Designing a minibinder against a cyclophilin-like domain

A phenylalanine set between two prolines marks a surface loop of the target, a cyclophilin-like domain-containing protein from Corynebacterium glyciniphilum. The site around it is mostly loops, and a 93-residue minibinder lays its strands across them. All structures and binding outcomes here are predictions, with no affinity measurements behind them.

Target sequence: MNCRRLLITIDGNEYAAELQDNPCAVALKNELPVTLTFQDFGGQEVLAEAPKKLPMSGMPASAGASPGDIGYYSPTGSIVFYYASVSPFPGIARLGHFTEDVSFLASTRENLEVTISLAE

Starting binder: DLRDRRVEYAIEVAVELLEEDGDVEEAVELEANVTDDEDFGQLVVQVRGRFLKNGDSSVPYEFDFVIDPDNIVSVRYRDDDRRSSSYYTFRLR

A model of the two together, with the target as the first chain:
């Protein structure tokens, strides 16, 4: 209902995204802005450790993801940008999605400097 | 100790899964880290290691095991050299 718009800067380029209105996403919103270094994982996503553990209470125990989704992976406490489809796995929380094409993430070979902030 | 047995089992499964890949023969180094995830009553076991590939060189692997209160284990592992991931689910005996 009350989706929040994000501005996500990746290596100096700005991308629009939306944040869902769920307990985990609200907790992330309260930590913004954050600047983190994202690394590739398994040819499907880039991720960075969140500044603090986010709550999973009220979230589904498992979730999958689609290209462009933004998630949180509770086992490692990581914020995740997905660029491939991921089958449902325990501890994945869907937090939002990019509203722009981010398929370039699949070509990432080095760490990414990422700032996540609320877009007014 | 049930936690110790779960870690040992996770390592055994990790080795077995890598041997099924056909390129990987034996573990050279393994480390395991165990965390309770109290939000869902799950045990999280992270296994990191290096494995011999074709008998000559070692490659890094990392496993996440998530064990439910029902003893269902969800496993994903990644090979940073190949940029690939694999997923498995099974029940503890």
């Amino acid at each position: 209902m009350n989706c929040r718009r994000l501005l996500i800067t990746i290596d100096g380029n700005e991308y629009a995204a939306e944040l869902q209105d769920n307990p985990c996403a609200v907790a992330l919103k309260n930590e913004l802005p954050v600047t983190l270094t994202f690394q590739d994982f398994g040819g499907q996503e880039v991720l960075a450790e969140a500044p603090k553990k986010l709550p999973m209470s009220g979230m589904p125990a498992s979730a999958g993801a689609s290209p462009g989704d933004i998630g949180y992976y509770s086992p490692t406490g990581s914020i995740v940008f997905y660029y491939a489809s991921v089958s449902p796995f325990p501890g994945i929380a869907r937090l939002g999605h990019f509203t722009e094409d981010v398929s370039f993430l699949a070509s990432t070979r080095e760490n990414l400097e990422v700032t996540i902030s609320l877009a007014e | 100790d049930l936690r110790d047995r779960r870690v040992e089992y996770a390592i055994e499964v990790a080795v077995e899964l890598l041997e099924e890949d056909g390129d990987v023969e034996e573990a050279v180094e393994l480390e395991a880290n165990v965390t309770d995830d109290e939000d869902f009553g799950q045990l999280v076991v992270q296994v990191r290691g290096r494995f011999l590939k074709n008998g000559d060189s070692s490659v890094p692997y990392e496993f996440d095991f998530v064990i439910d209160p029902d003893n269902i284990v969800s496993v994903r592992y990644r090979d940073d050299d190949r940029r690939s991931s694999s997923y498995y689910t099974f029940r503890l005996r």

At the start, binder V66, S74, R76 and Y87 surround that phenylalanine, target F89. Binder F40 rests against target M56, P60 and A61, while binder R76 and R83 form salt bridges with target E45 and D40, respectively. All changes are made in the binder.

Round 1 makes the change Q42W in strand 2, and the modelled interface improves. The glutamine only grazes target P90, whereas the tryptophan lies against target A61, P90 and G91. Its broad ring probably suits a patch built of small side chains and backbone. Binder S85 loses a hydrogen bond to target G42, but W42 enters the working design.

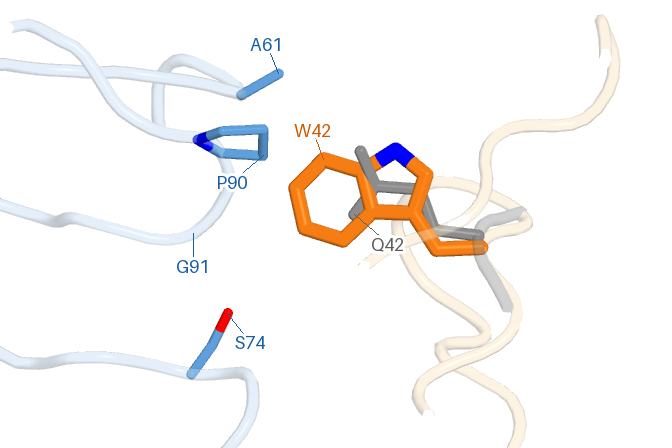
Q42W near target A61, S74, P90 and G91, with the old side chain gray, the new one orange and target residues blue. Throughout, dashed lines are the polar contacts of just the one model drawn; the text follows the consensus of the predictions, so the two can differ.

Round 2 combines S74A, R78A and S85D, and the variant is predicted to bind more weakly. A74 keeps the serine's contacts. A78 still touches target F41 but cannot make the arginine's hydrogen bond to the backbone of target D40, and D85 gives up the serine's bonds to target G42 and Q44. These polar losses may be the cost, though no single change can be blamed.

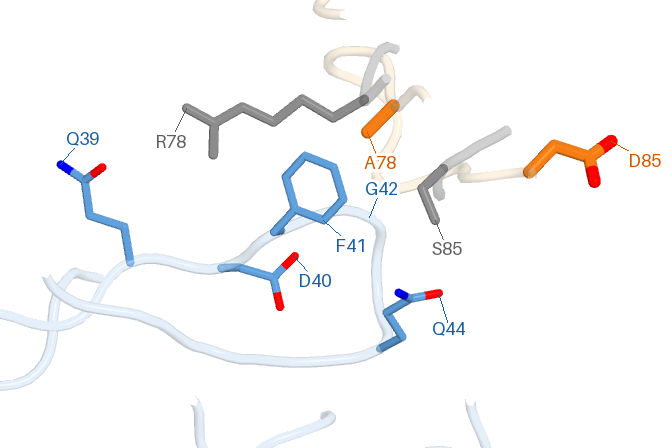
R78A and S85D beside target D40, F41, G42 and Q44.

Round 3 tries Y87Q in strand 5, which is expected to enhance affinity. The glutamine stays against target F89 but lacks the tyrosine's hydrogen bond to target Q44. Elsewhere, binder R82 gains a backbone hydrogen bond with target G43, so the benefit may be indirect. Q87 is kept.

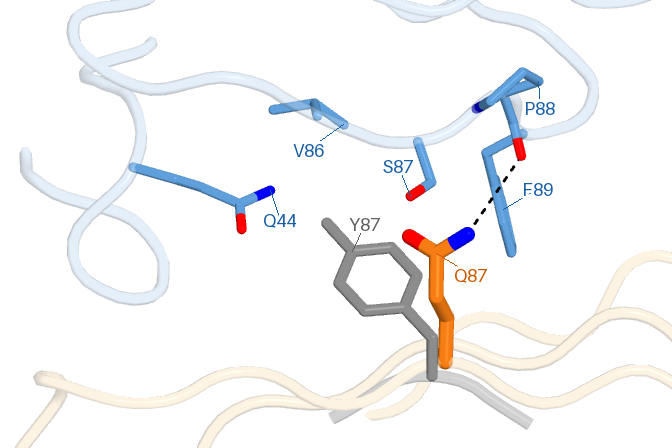
Y87Q with target Q44, S87, P88 and F89.

In round 4, the loop change F40A is predicted to destabilize the complex. Alanine cannot reach target M56, P60 and A61 as the ring does, and neighbouring binder D39 also loses its hold on target M56. This nonpolar patch appears to need a substantial side chain over it, so F40 stays.

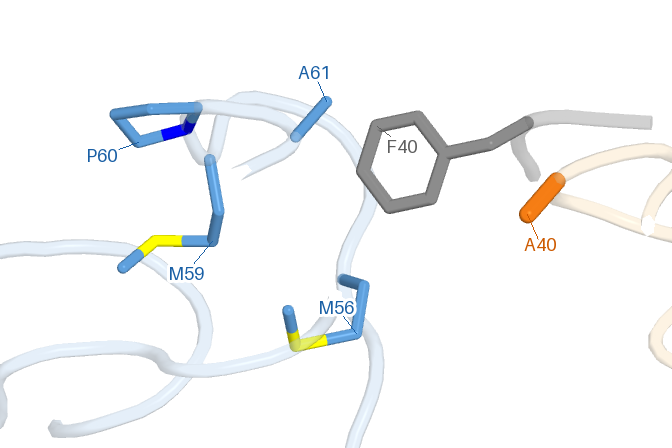
F40A opposite target M56, M59, P60 and A61.

Round 5 puts S74L into strand 4, and the modelled interface deteriorates sharply. The serine fits against target F89 and P90, but with leucine the binder has no reliably predicted placement, leaving no new contacts to read. A branched side chain may crowd the two rings. The working design keeps S74.

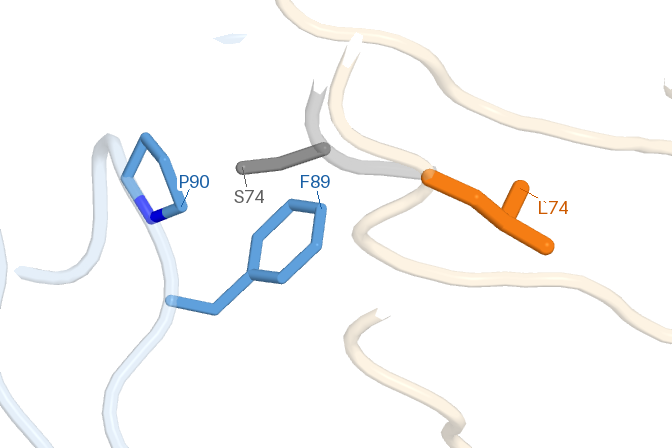
S74L laid onto the earlier design's pose, beside target F89 and P90.

Round 6 tests R83P, a loop change that is expected to reduce affinity. The arginine pairs with target D40, despite lying near the positive charge of target R109. Proline only brushes target G42 and G43, and the backbone bond between binder R82 and target G43 disappears. Both the missing salt bridge and a more constrained loop could contribute.

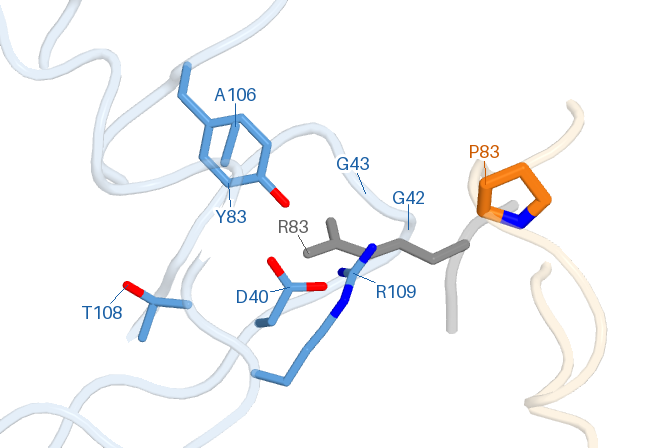
R83P among target D40, G42, G43, Y83 and R109.

With Q46L in strand 2, round 7 yields a binder predicted to bind more tightly. The glutamine skims target P75 and T76, while the leucine settles against T76, plausibly meeting its methyl group. The backbone bond from binder R82 to target G43 is lost here too, which suggests it is dispensable. L46 joins the working design.

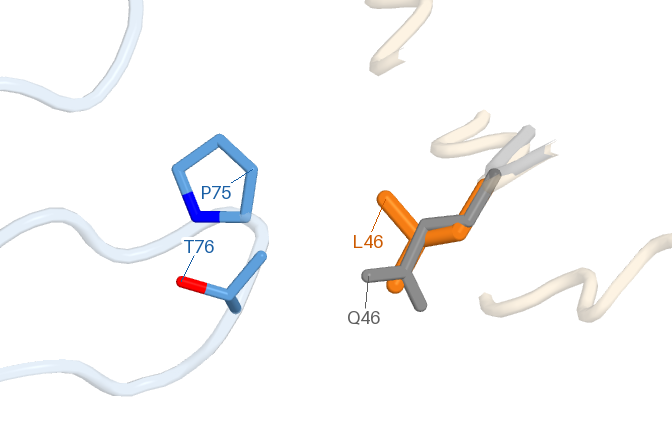
Q46L next to target P75 and T76.

Round 8 brings G22H, E62N and S84G together, and predicted binding is essentially unchanged. Binder positions 22 and 62 make no lasting contact before or after. The loop glycine lightly touches target G42 and G43, little more than the serine does. None of these changes is carried forward.

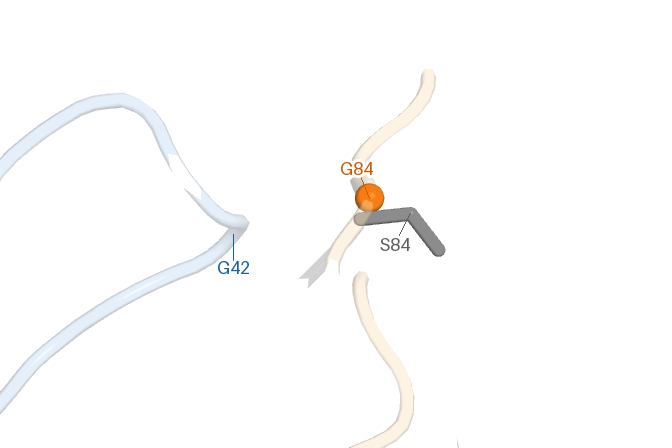
S84G beside target G42.

Round 9 introduces L46Y, R83G and S84N, and the modelled interface deteriorates. The tyrosine loses the leucine's contact with target T76. G83 exchanges the salt bridge to target D40 for a backbone bond with target G43, and N84 remains marginal. The result agrees with the earlier preferences for binder L46 and R83, but their shares cannot be separated.

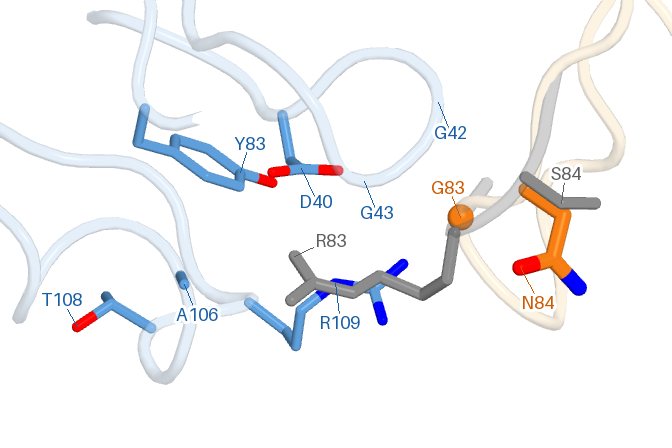
R83G and S84N near target D40, G42, G43 and R109.

Round 10 takes E62N alone, and expected affinity holds level. Neither side chain at this strand 3 position steadily engages the target, so the charge seems to matter little here. E62 remains.

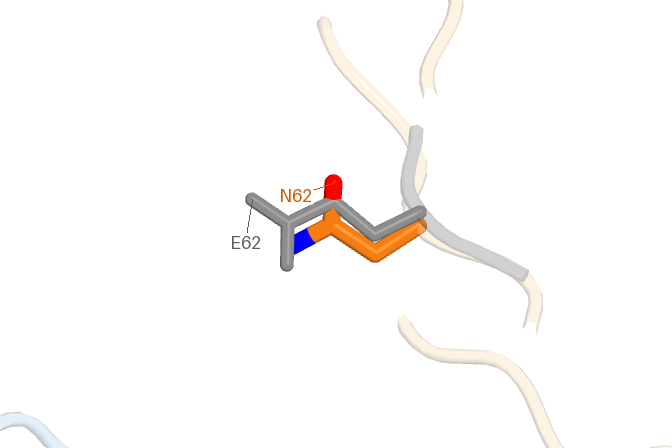
E62N, with no target residue close enough to draw.

Round 11 remodels strand 4 with S74Q, R76V and R78F, leaving the predicted stability of the complex about the same. Q74 still meets target F89 and P90, so size alone seems not to explain the leucine result. V76 retains target F89 but loses target F41, Y73 and the E45 salt bridge, while F78 stays on target F41. New contacts, including a hydrogen bond from binder R83 to target Y83, may compensate. The set is not adopted.

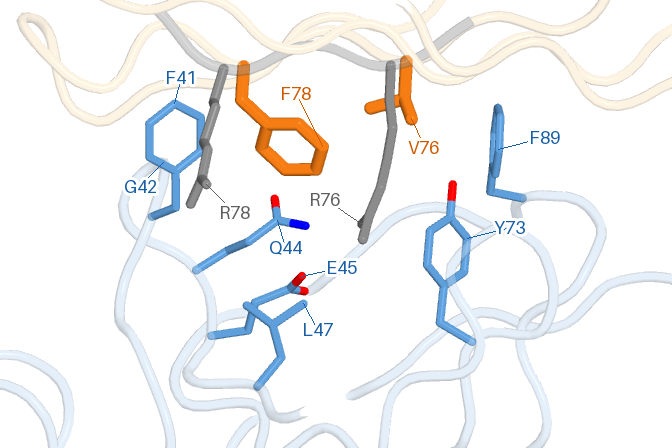
R76V and R78F facing target F41, E45, Y73 and F89.

In round 12, A27I, S84G and S86K are together predicted to stabilize the complex. Neither I27 nor K86 holds a target contact, but G84 now forms a backbone hydrogen bond with target G42. Binder R82 gains a salt bridge to target D40 and a hydrogen bond to target Y83, and the charge of binder R83 no longer sits close to target R109. Glycine may let the loop settle differently, yet it brings no gain in the round 8 combination, so it cannot take sole credit. All three enter the working design.

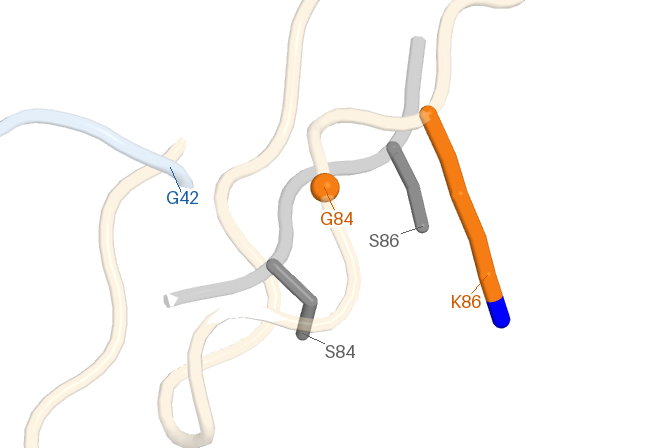
S84G and S86K with target G42.

Round 13 adds G22H, G55D and V75I, and the modelled interface improves. The two loop positions have no steady target contact, and I75 in strand 4 grazes target F89 just as the valine does. Binder D79 gains a backbone bond with target G42, while binder L46 leaves target T76. The changed residues' own contacts do not explain the gain. All three are carried forward.

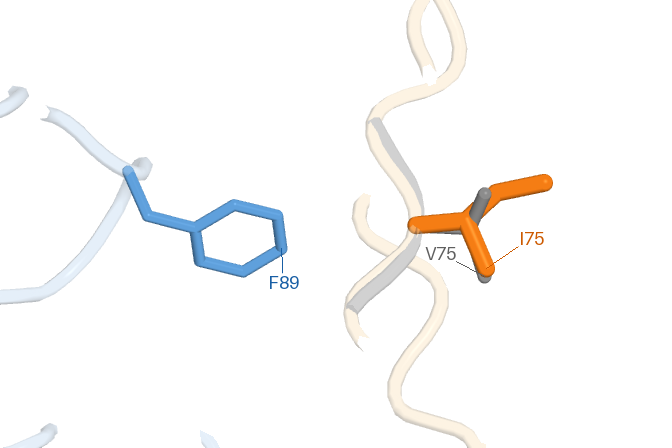
V75I near target F89.

Round 14 tries the loop change S85I, and the variant is predicted to bind more weakly. The serine hydrogen-bonds to target Q44, whereas the isoleucine simply rests against target F41, G42 and Q44. Binder D79 loses its bond to target G42, and binder P60 and E62 come away from target F41. A small polar residue probably holds this region in place better than added nonpolar bulk.

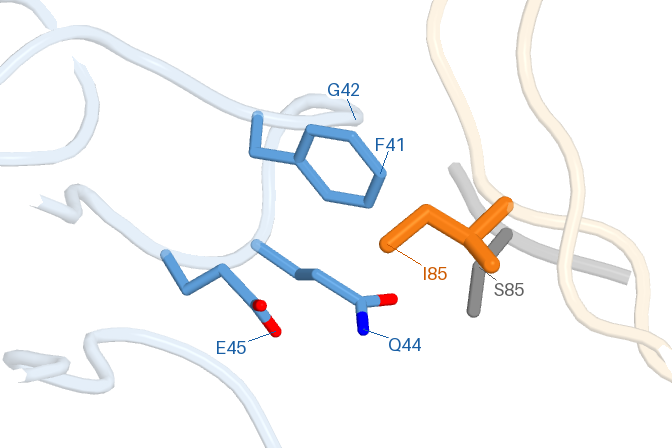
S85I among target F41, G42, Q44 and E45.

W42L, in round 15, is expected to reduce affinity. Leucine keeps none of the tryptophan's contacts with target A61, P90 and G91, and the bond from binder D79 to target G42 also goes. Together with round 1, this suggests that the patch needs the reach and area of a large ring, beyond mere hydrophobicity.

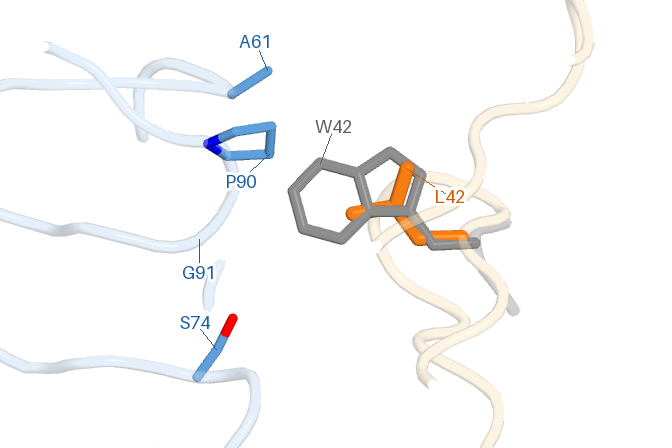
W42L beside target A61, S74, P90 and G91.

Round 16 combines V24A, E62N and S85I, a set predicted to destabilize the complex. Binder position 24 has no steady contact either way, and N62 touches target F41 as the glutamate now does. I85 again sacrifices hydrogen bonding to target Q44, and binder D79 again releases target G42. Given round 14, S85I is the likeliest cause.

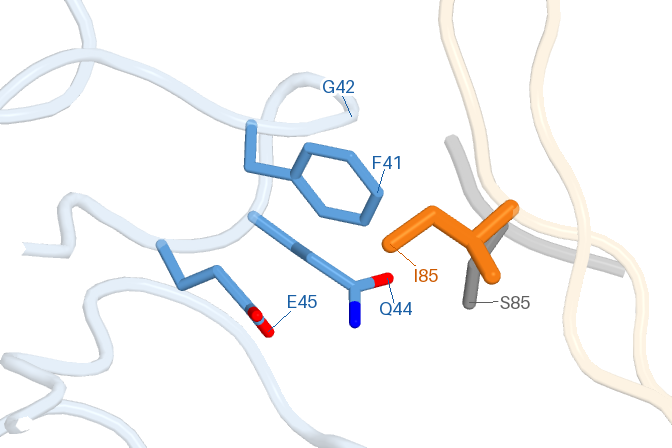
S85I with target F41, G42, Q44 and E45.

Round 17 makes D4E in helix 1, with no appreciable shift in predicted binding. Neither acidic side chain engages the target, and a new contact between binder Q87 and target S87 brings no evident benefit. D4 stays.

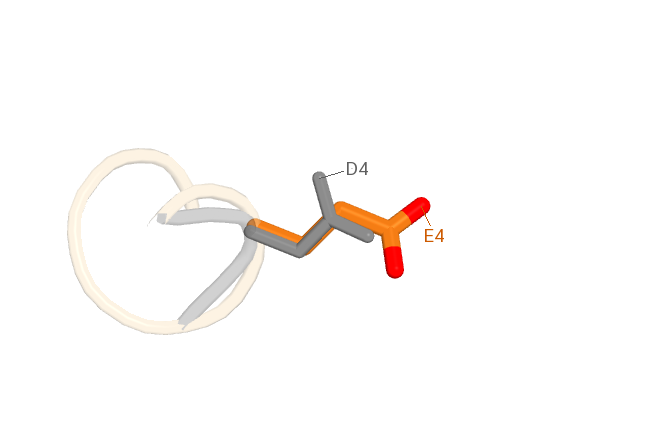
D4E, with no target residue near enough to show.

The best design is the working design from round 13, which is predicted to bind far more tightly than the start, with a confidently modelled interface. It carries G22H, A27I, Q42W, Q46L, G55D, V75I, S84G, S86K and Y87Q.

Final binder: DLRDRRVEYAIEVAVELLEEDHDVEEIVELEANVTDDEDFGWLVVLVRGRFLKNDDSSVPYEFDFVIDPDNIVSIRYRDDDRRGSKQYTFRLR

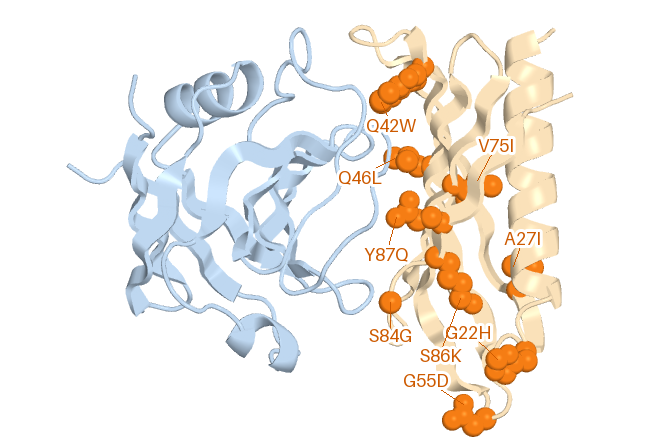
The final complex, with the target pale blue, the binder pale orange and side chains that differ from the start as orange spheres.

The predictions favor large aromatic side chains at binder positions 40 and 42, with phenylalanine over target M56, P60 and A61 and tryptophan over target A61, P90 and G91. Around target F89, the interface rests on binder V66, S74, R76 and Q87, with glutamine preferred to tyrosine at 87. Binder D64 hydrogen-bonds to target Y73, though it is never varied. Binder R76 and R78 pair with target E45, but one combination replaces both at no clear cost.

Along target D40 to Q44, the predictions favor a polar binder loop that offers backbone hydrogen bonds, supplied here by D79, G84 and S85. They also favor an arginine for target D40, first binder R83 and finally R82. They argue against leucine at binder position 74 above all, and against shrinking the rings at 40 or 42, proline at 83 and isoleucine at 85.